The target is the bulb-type lectin domain of comitin, from Dictyostelium discoideum. The binder, a nanobody, is modelled against a site made of a short helix and neighbouring strands and loops.

Target sequence: MELLRQGEHLHSTSRSTLESKCRKYKLIMQNDGNLVLYIGSLKSQSDEYCLWSSASCGKGHGPYRLSMQEDGNLVIYDSRNSAIWASGTMGHGVRGHYSMKLRSSGQIVVYDKYKQILYSSKP

Starting nanobody: QVQLVESGGGLVQAGGSLRLSCAASGRTSSIHLMAWFRRAPGKEREFVAAITRSGKDTYYTDSVKGRFTISRDHAKNTVSLQMNSLRPEDTAVYYCAAYGLDRRTRKVSSSWGQGTRVTVSA

Structure prediction before any mutation:
């Protein structure tokens, strides 16, 4: 699945992965607190396949979750509900049906209700 | 800091071939992946091909599989894209990209060339 819909989560301990529609890109909410985009097989989560990360490893205390929030922000929380990373998009765009998509371009994008781009991982 | 310089673009008839080259210079030791992207007129930039530092793994977008080959020369920090059986739909500015990882912070950075134009005439 390539979408994380408003109100949905990825958890570092279960359902931790999104996959692009083309099946070439995997986004993983890792047990170390890092959200990482890889090219290729999930079996090879080595540095060699890393395209992007939230750079949040070692922050807070696990387990972690990635939340696509009703306020438009995409946030990583630790086990104590402390935010350790965010897209910074709270209150942006048009409220209702926010989503995060792992595009087949190899980008993570946050959309509002009308599919306006609020956040994009660096190309 | 990494600088990337693409070369090899030009005008070619459909069915023809071109070879693109990308030279990386600067702080290249952290580069783990190099890739080609392209931007056609009026479209978003799209992934074309990627190759790992070891050269053992390559990735291609479906529309170029069997026609394009990415390769890497470790000694020269260069990556090449051999483009065969070119089609008008391959017309685009082609960009080289390099991905580096800071092993302390786990931050990924990307460096991009300025692009080389490929025009495929019918």
């Amino acid at each position: 699945m390539e979408l994380l819909r408003q109100g949905e989560h990825l958890h570092s301990t279960s359902r931790s992965t999104l996959e692009s529609k083309c099946r070439k890109y995997k986004l993983i909410m890792q047990n170390d607190g890092n959200l990482v985009l890889y090219i290729g097989s999930l079996k090879s989560q080595s540095d060699e396949y890393c395209l992007w990360s939230s750079a949040s490893c070692g922050k807070g205390h696990g387990p972690y979750r990635l939340s696509m929030q009703e306020d438009g922000n995409l946030v990583i929380y630790d086990s104590r509900n402390s935010a350790i990373w965010a897209s910074g998009t709270m209150g942006h765009g048009v409220r209702g049906h926010y989503s995060m998509k792992l595009r087949s371009s190899g980008q993570i994008v946050v959309y509002d209700k009308y599919k306006q781009i609020l956040y994009s991982s660096k190309p | 800091q990494v600088q990337l310089v693409e070369s090899g673009g030009g005008l070619v008839q459909a069915g023809g071939s071109l070879r693109l080259s990308c030279a990386a210079s600067g702080r290249t030791s952290s580069i783990h992946l190099m890739a080609w992207f392209r931007r056609a007129p009026g479209k978003e930039r799209e992934f074309v091909a990627a190759i790992t530092r070891s050269g053992k793994d390559t990735y291609y977008t479906d529309s170029v599989k069997g026609r394009f080959t990415i390769s890497r020369d470790h000694a020269k920090n260069t990556v090449s894209l051999q483009m065969n059986s070119l089609r008008p739909e391959d017309t685009a500015v082609y960009y080289c990209a390099a991905y580096g990882l800071d092993r302390r912070t786990r931050k990924v950075s990307s460096s991009w060339g300025q692009g080389t134009r490929v025009t495929v005439s019918a």

The site's helix comprises target Asp47, Glu48 and Tyr49, with hydrophobic Ile39, Leu51 and Trp52 on strands. Numbering is sequential along each chain, not an antibody scheme. Every substitution is made in the binder, starting from the best design so far, called the parent. All structures and effects on binding are computational judgements from predicted interfaces, not measurements.

## Round 1

If p.Ser30Asn, p.Leu33Ile, p.Lys56Arg and p.Ser110Asp are applied, predicted binding stays flat. Binder residue 33 moves from target Ile39 to Glu48, Tyr49 and Leu51, while residue 30 stays off the interface. The new Arg56 and Asp110 form salt bridges with target Glu48 and Lys122, respectively. Losses may offset these, including binder Ser54's backbone hydrogen bond to target Glu48.

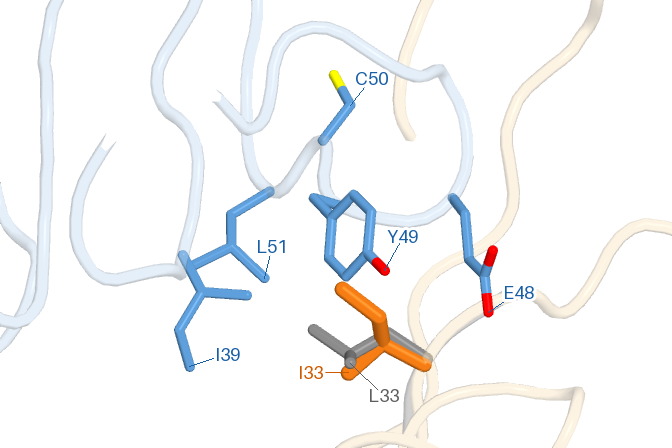
p.Leu33Ile, with the old side chain gray, the new one orange, and target residues including Ile39 and Leu51 blue. In every panel, a dashed line is a polar contact in that particular model; a bond that most other predictions lack is treated as absent in the text.

## Round 2

p.Ser30Asn, p.Leu33Ile, p.Lys56Arg and p.Gly100Ala versus the parent: predicted to be equivalent. Binder residue 33 exchanges target Ile39 for Tyr49 and Leu51, plausibly an even hydrophobic trade. The other new side chains find no lasting partner.

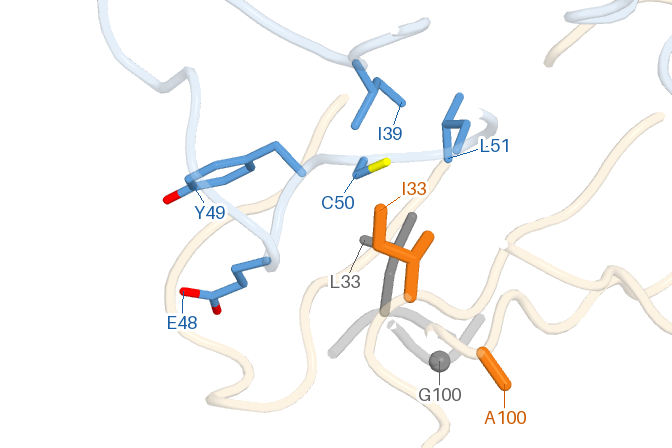
p.Leu33Ile and p.Gly100Ala, with target Ile39, Tyr49 and Leu51.

## Round 3

The variant with p.His32Asn, p.Thr52Ser, p.Tyr99Phe and p.Leu101Phe is dropped, as it is expected to bind worse. In CDR1, His32 hydrogen-bonds to the backbone of target Asp47 and Cys50, whereas Asn32 merely rests against Glu48. In CDR2, Thr52 lies against target Glu48 and Tyr49, but the smaller serine only grazes Tyr49. The phenylalanines add contacts with target Pro123 and Cys50, apparently too little to compensate.

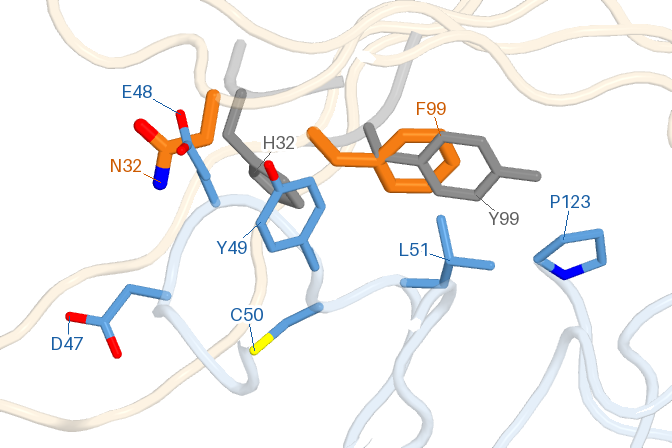
p.His32Asn and p.Tyr99Phe, with target Asp47, Cys50, Leu51 and Pro123.

## Round 4

If p.Thr52Lys and p.Arg53Leu are applied, predicted binding falls sharply. In the parent, Thr52 sits on the target helix and Arg53 brushes target Glu48. The variant cannot be placed reliably on the target, so contacts cannot explain the loss.

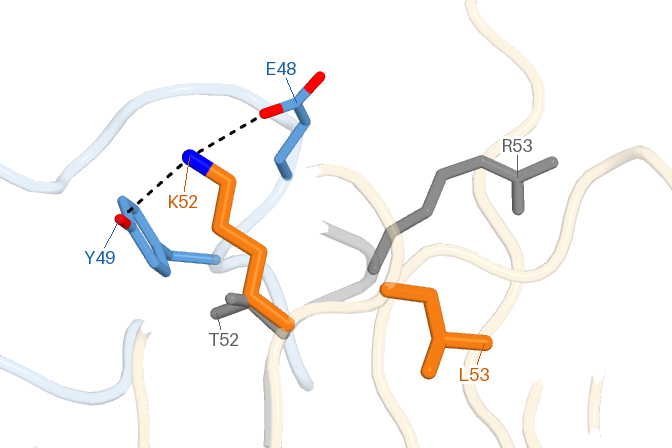
p.Thr52Lys and p.Arg53Leu, with target Glu48 and Tyr49.

## Round 5

p.Thr52Ile with p.Lys56Arg versus the parent: predicted to be stronger, and both carry forward. Ile52 keeps threonine's contacts with target Glu48 and Tyr49, while residue 56 still has no stable partner. Isoleucine is branched like threonine but nonpolar, so it may cover the tyrosine ring better, although neither substitution is tested alone.

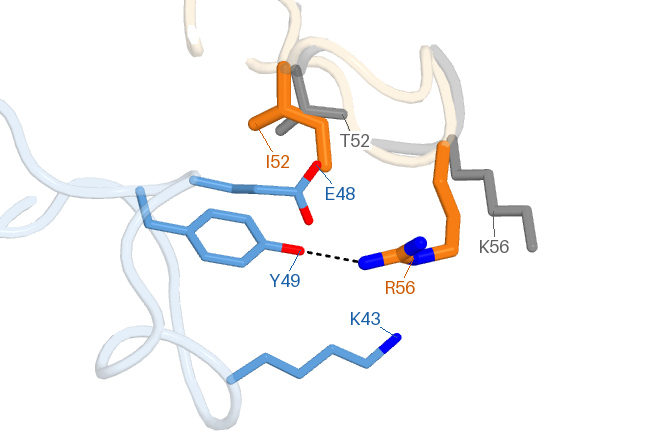
p.Thr52Ile and p.Lys56Arg, with target Lys43, Glu48 and Tyr49.

## Round 6

The variant with p.His32Gln and p.Leu33Val brings no predicted gain or loss, so the parent stays. Gln32 remains against target Asp47 and Glu48 but lacks histidine's hydrogen bonds. Binder Leu33 touches target Leu51 in this parent, and valine reaches Tyr49 as well, perhaps balancing that loss.

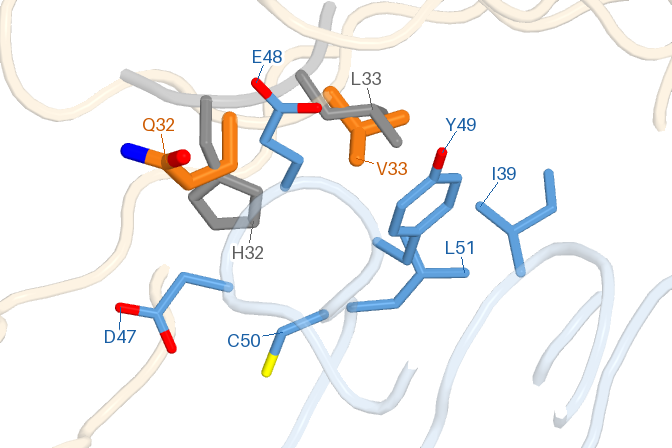
p.His32Gln and p.Leu33Val, with target Asp47, Glu48, Tyr49 and Leu51.

## Round 7

If p.Ile52Arg is applied, binding is expected to drop steeply. Arginine retains the contacts with target Glu48 and Tyr49, even adding a salt bridge and a hydrogen bond. However, binder His32, Leu33 and Asp57 lose packing against target Asp47, Leu51 and Tyr49, respectively. A long, charged side chain may disturb the surrounding fit by more than its salt bridge repays.

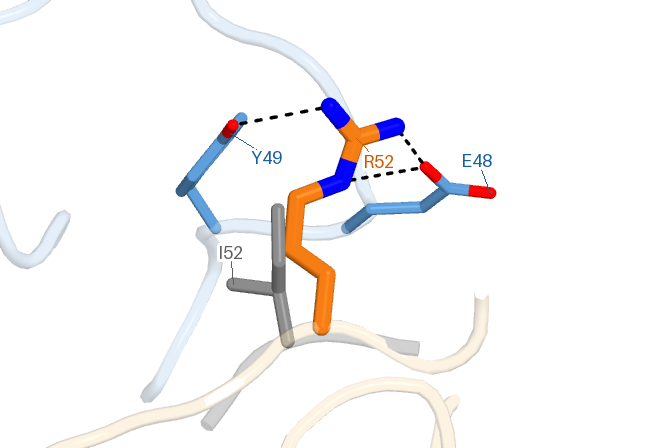
p.Ile52Arg, with target Glu48 and Tyr49.

## Round 8

p.His32Asn versus the parent: weaker in the prediction. Asparagine keeps the hydrogen bond to target Asp47's backbone but loses the one to Cys50, possibly because it is too short to span both. Binder Tyr59 also slips off target Tyr49.

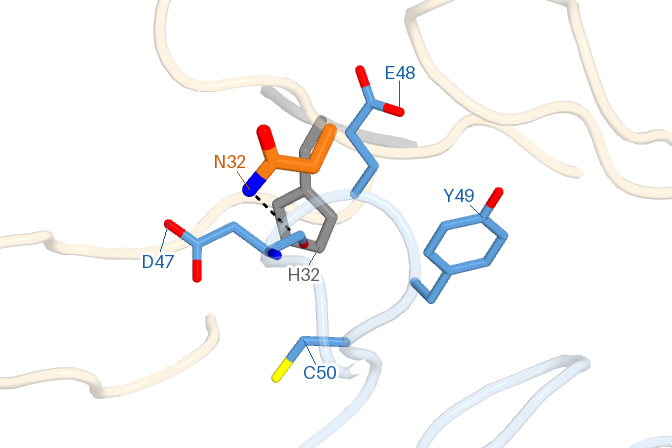
p.His32Asn, with target Asp47, Glu48 and Cys50.

## Round 9

The variant with p.Leu33Val and p.Ser110Asp is computed to bind about equally and is set aside. Valine preserves leucine's contact with target Leu51. Asp110 pairs with target Lys122 where serine had no partner, but binder His32 lets go of target Asp47, which may cancel the benefit.

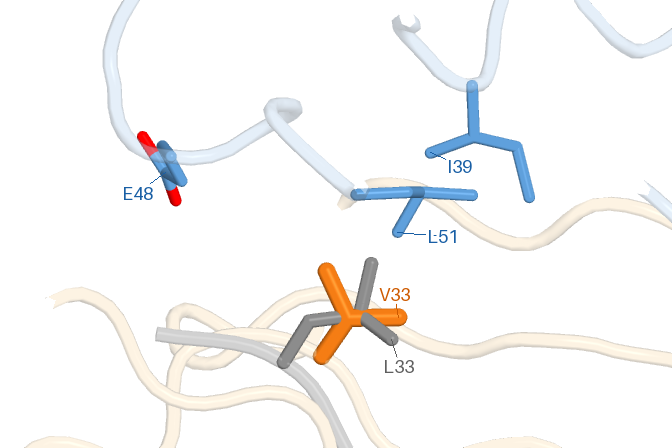
p.Leu33Val, with target Ile39, Glu48 and Leu51.

## Round 10

If p.His32Gln and p.Ser110Asp are applied, modelled binding goes down. Gln32 holds the hydrogen bond to target Cys50's backbone but not the one to Asp47. Asp110 only skims target Lys122 here, so it probably offers little in return.

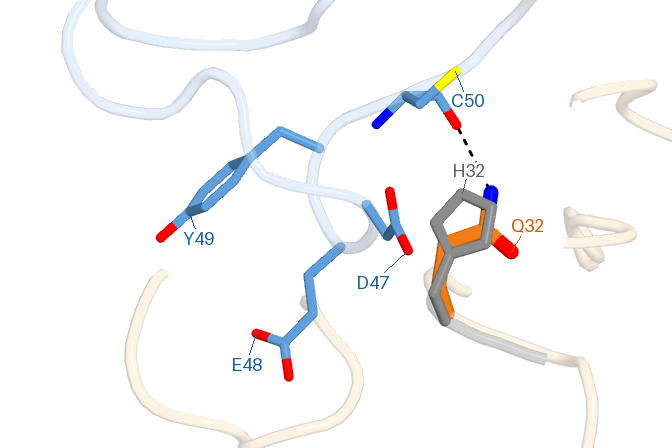
p.His32Gln, with target Asp47, Glu48 and Cys50.

## Round 11

p.Ser30Asn with p.His32Gln versus the parent: predicted to be weaker. Binder residue 30 again stays clear of the target. Of histidine's contacts, Gln32 retains only the packing against target Glu48, and the missing hydrogen bonds may contribute to the decline.

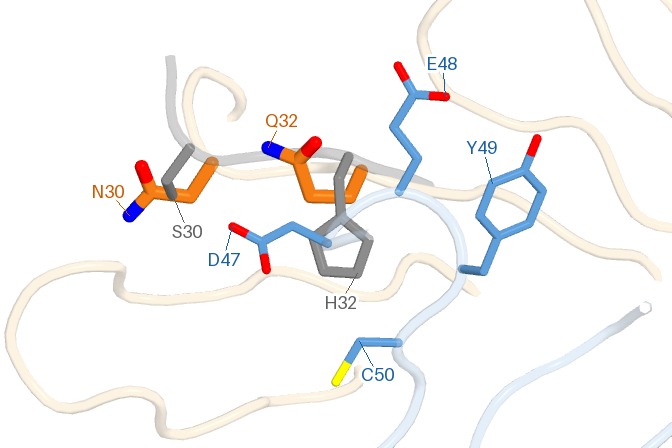
p.His32Gln and p.Ser30Asn, with target Asp47, Glu48 and Cys50.

## Round 12

The variant with p.His32Gln, p.Leu33Val, p.Thr58Ala and p.Ser109Thr is a keeper, predicted to bind better, and becomes the parent. As in round 6, Gln32 gives up histidine's hydrogen bonds while Val33 spans target Tyr49 and Leu51. The difference from that neutral round is binder Ala58 and Thr109, so one or both appear to help. Neither position engages the target before or after, leaving the gain unexplained by contacts.

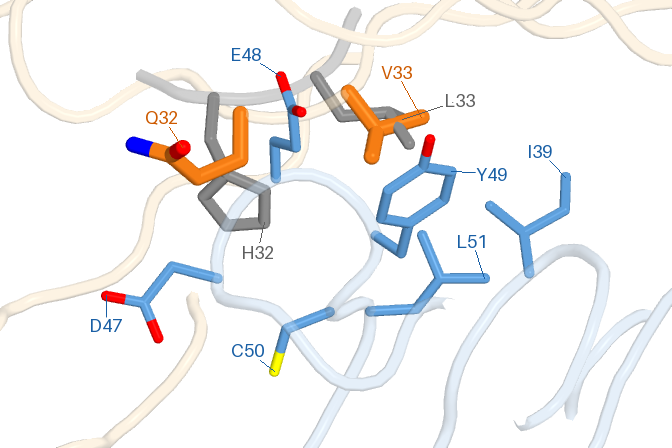
p.His32Gln and p.Leu33Val, with target Asp47, Glu48, Tyr49 and Leu51.

## Round 13

If p.Ile31Phe is applied, predicted binding rises slightly, and the substitution carries forward. Neither side chain makes a lasting target contact, but neighbouring binder Gln32 gains a hydrogen bond to target Cys50's backbone. The ring may act indirectly by shaping CDR1.

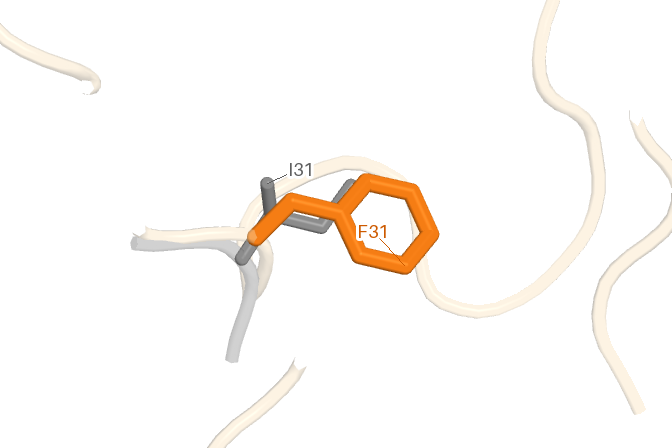
p.Ile31Phe, with no target residue near enough to draw.

## Round 14

p.Val33Met versus the parent: predicted to be far weaker. Methionine keeps target Leu51 but trades Tyr49 for Ile39, and binder Gln32 loses its bond to target Cys50. The longer side chain may displace CDR1. New polar contacts from binder Arg56 to the target helix do not rescue it.

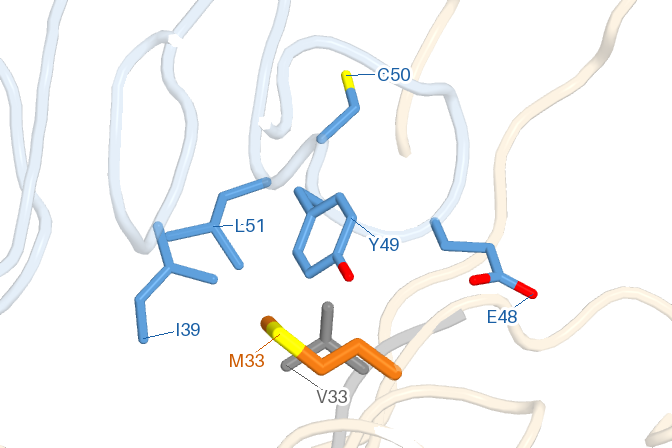
p.Val33Met, with target Ile39, Tyr49, Cys50 and Leu51.

## Round 15

The variant with p.Leu101Phe and p.Arg106Asn is dropped, with much worse computed binding. In CDR3, Phe101 adds target Cys50 to leucine's contact with Asp47. Asn106 keeps target Ser53 and Cys57 and gains Ala55, but loses arginine's salt bridge to Asp47. That missing charge pair is a plausible cause, although the substitutions are not separated.

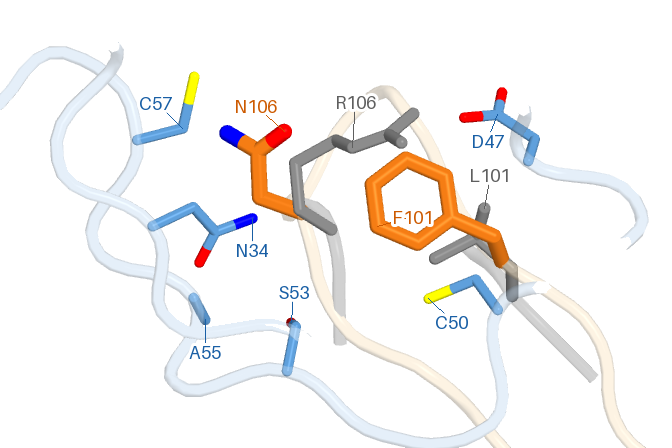
p.Arg106Asn and p.Leu101Phe, with target Asp47, Cys50, Ser53 and Cys57.

## Round 16

If p.Tyr99Phe and p.Val108Ala are applied, expected binding falls a long way. Phe99 still lies against target Leu51. Binder Val108 covers target Leu51 and Trp52, whereas alanine shifts to Trp52 and Ser53, taking over a backbone bond to Ser53 from binder Arg106. Reduced hydrophobic cover may be responsible, but the lost tyrosine hydroxyl cannot be excluded.

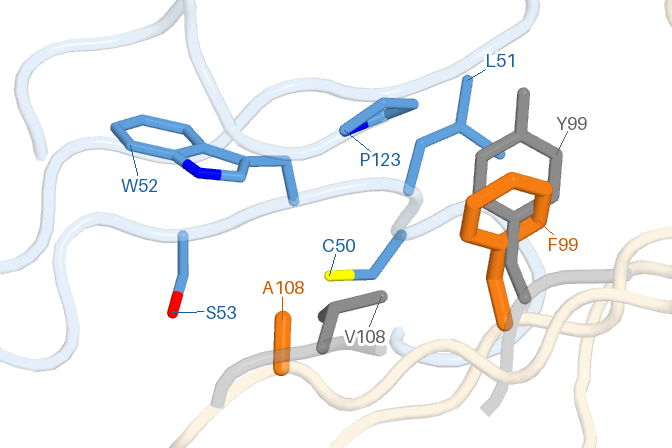
p.Val108Ala and p.Tyr99Phe, with target Leu51, Trp52 and Ser53.

## The final design

The best design comes from round 13 and carries p.Ile31Phe, p.His32Gln, p.Leu33Val, p.Thr52Ile, p.Lys56Arg, p.Thr58Ala and p.Ser109Thr. Its interface is confidently modelled, and it is predicted to bind far better than the start.

Final sequence: QVQLVESGGGLVQAGGSLRLSCAASGRTSSFQVMAWFRRAPGKEREFVAAIIRSGRDAYYTDSVKGRFTISRDHAKNTVSLQMNSLRPEDTAVYYCAAYGLDRRTRKVTSSWGQGTRVTVSA

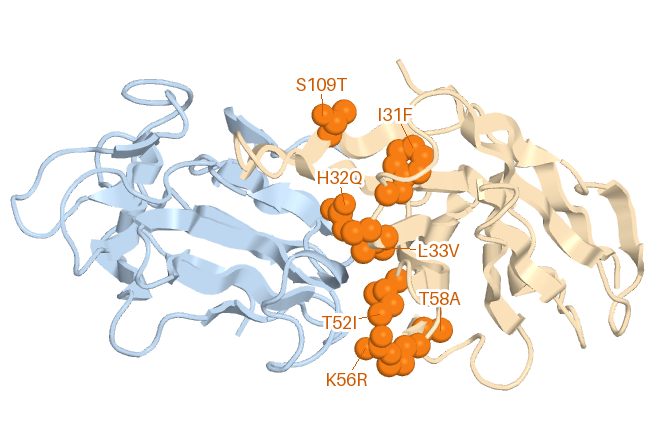
The final complex, with the target pale blue, the binder pale orange and substituted side chains as orange spheres.

Against target Tyr49 and Leu51, the predictions favor compact, branched hydrophobic side chains, as in binder Ile52 and Val33. At binder position 32 they favor a polar group that reaches the target backbone: histidine, or glutamine when accompanied by Val33. In CDR3 they favor keeping positive Arg106 beside target Asp47, with Tyr99 and Val108 over the target's Leu51 and Trp52 patch, although this evidence comes from combined substitutions.

The framework also contributes contacts, none tested by substitution: binder Phe47 lies on target Tyr25 and Ile39, while binder Glu44 and Asp62 pair with target Arg103 and Lys24.

The predictions disfavor long, positive side chains at binder position 52, methionine at 33 and asparagine at 32. Added salt bridges to target Glu48 or Lys122 never accompany an improvement, so a close fit around the helix appears more valuable than extra charge pairs.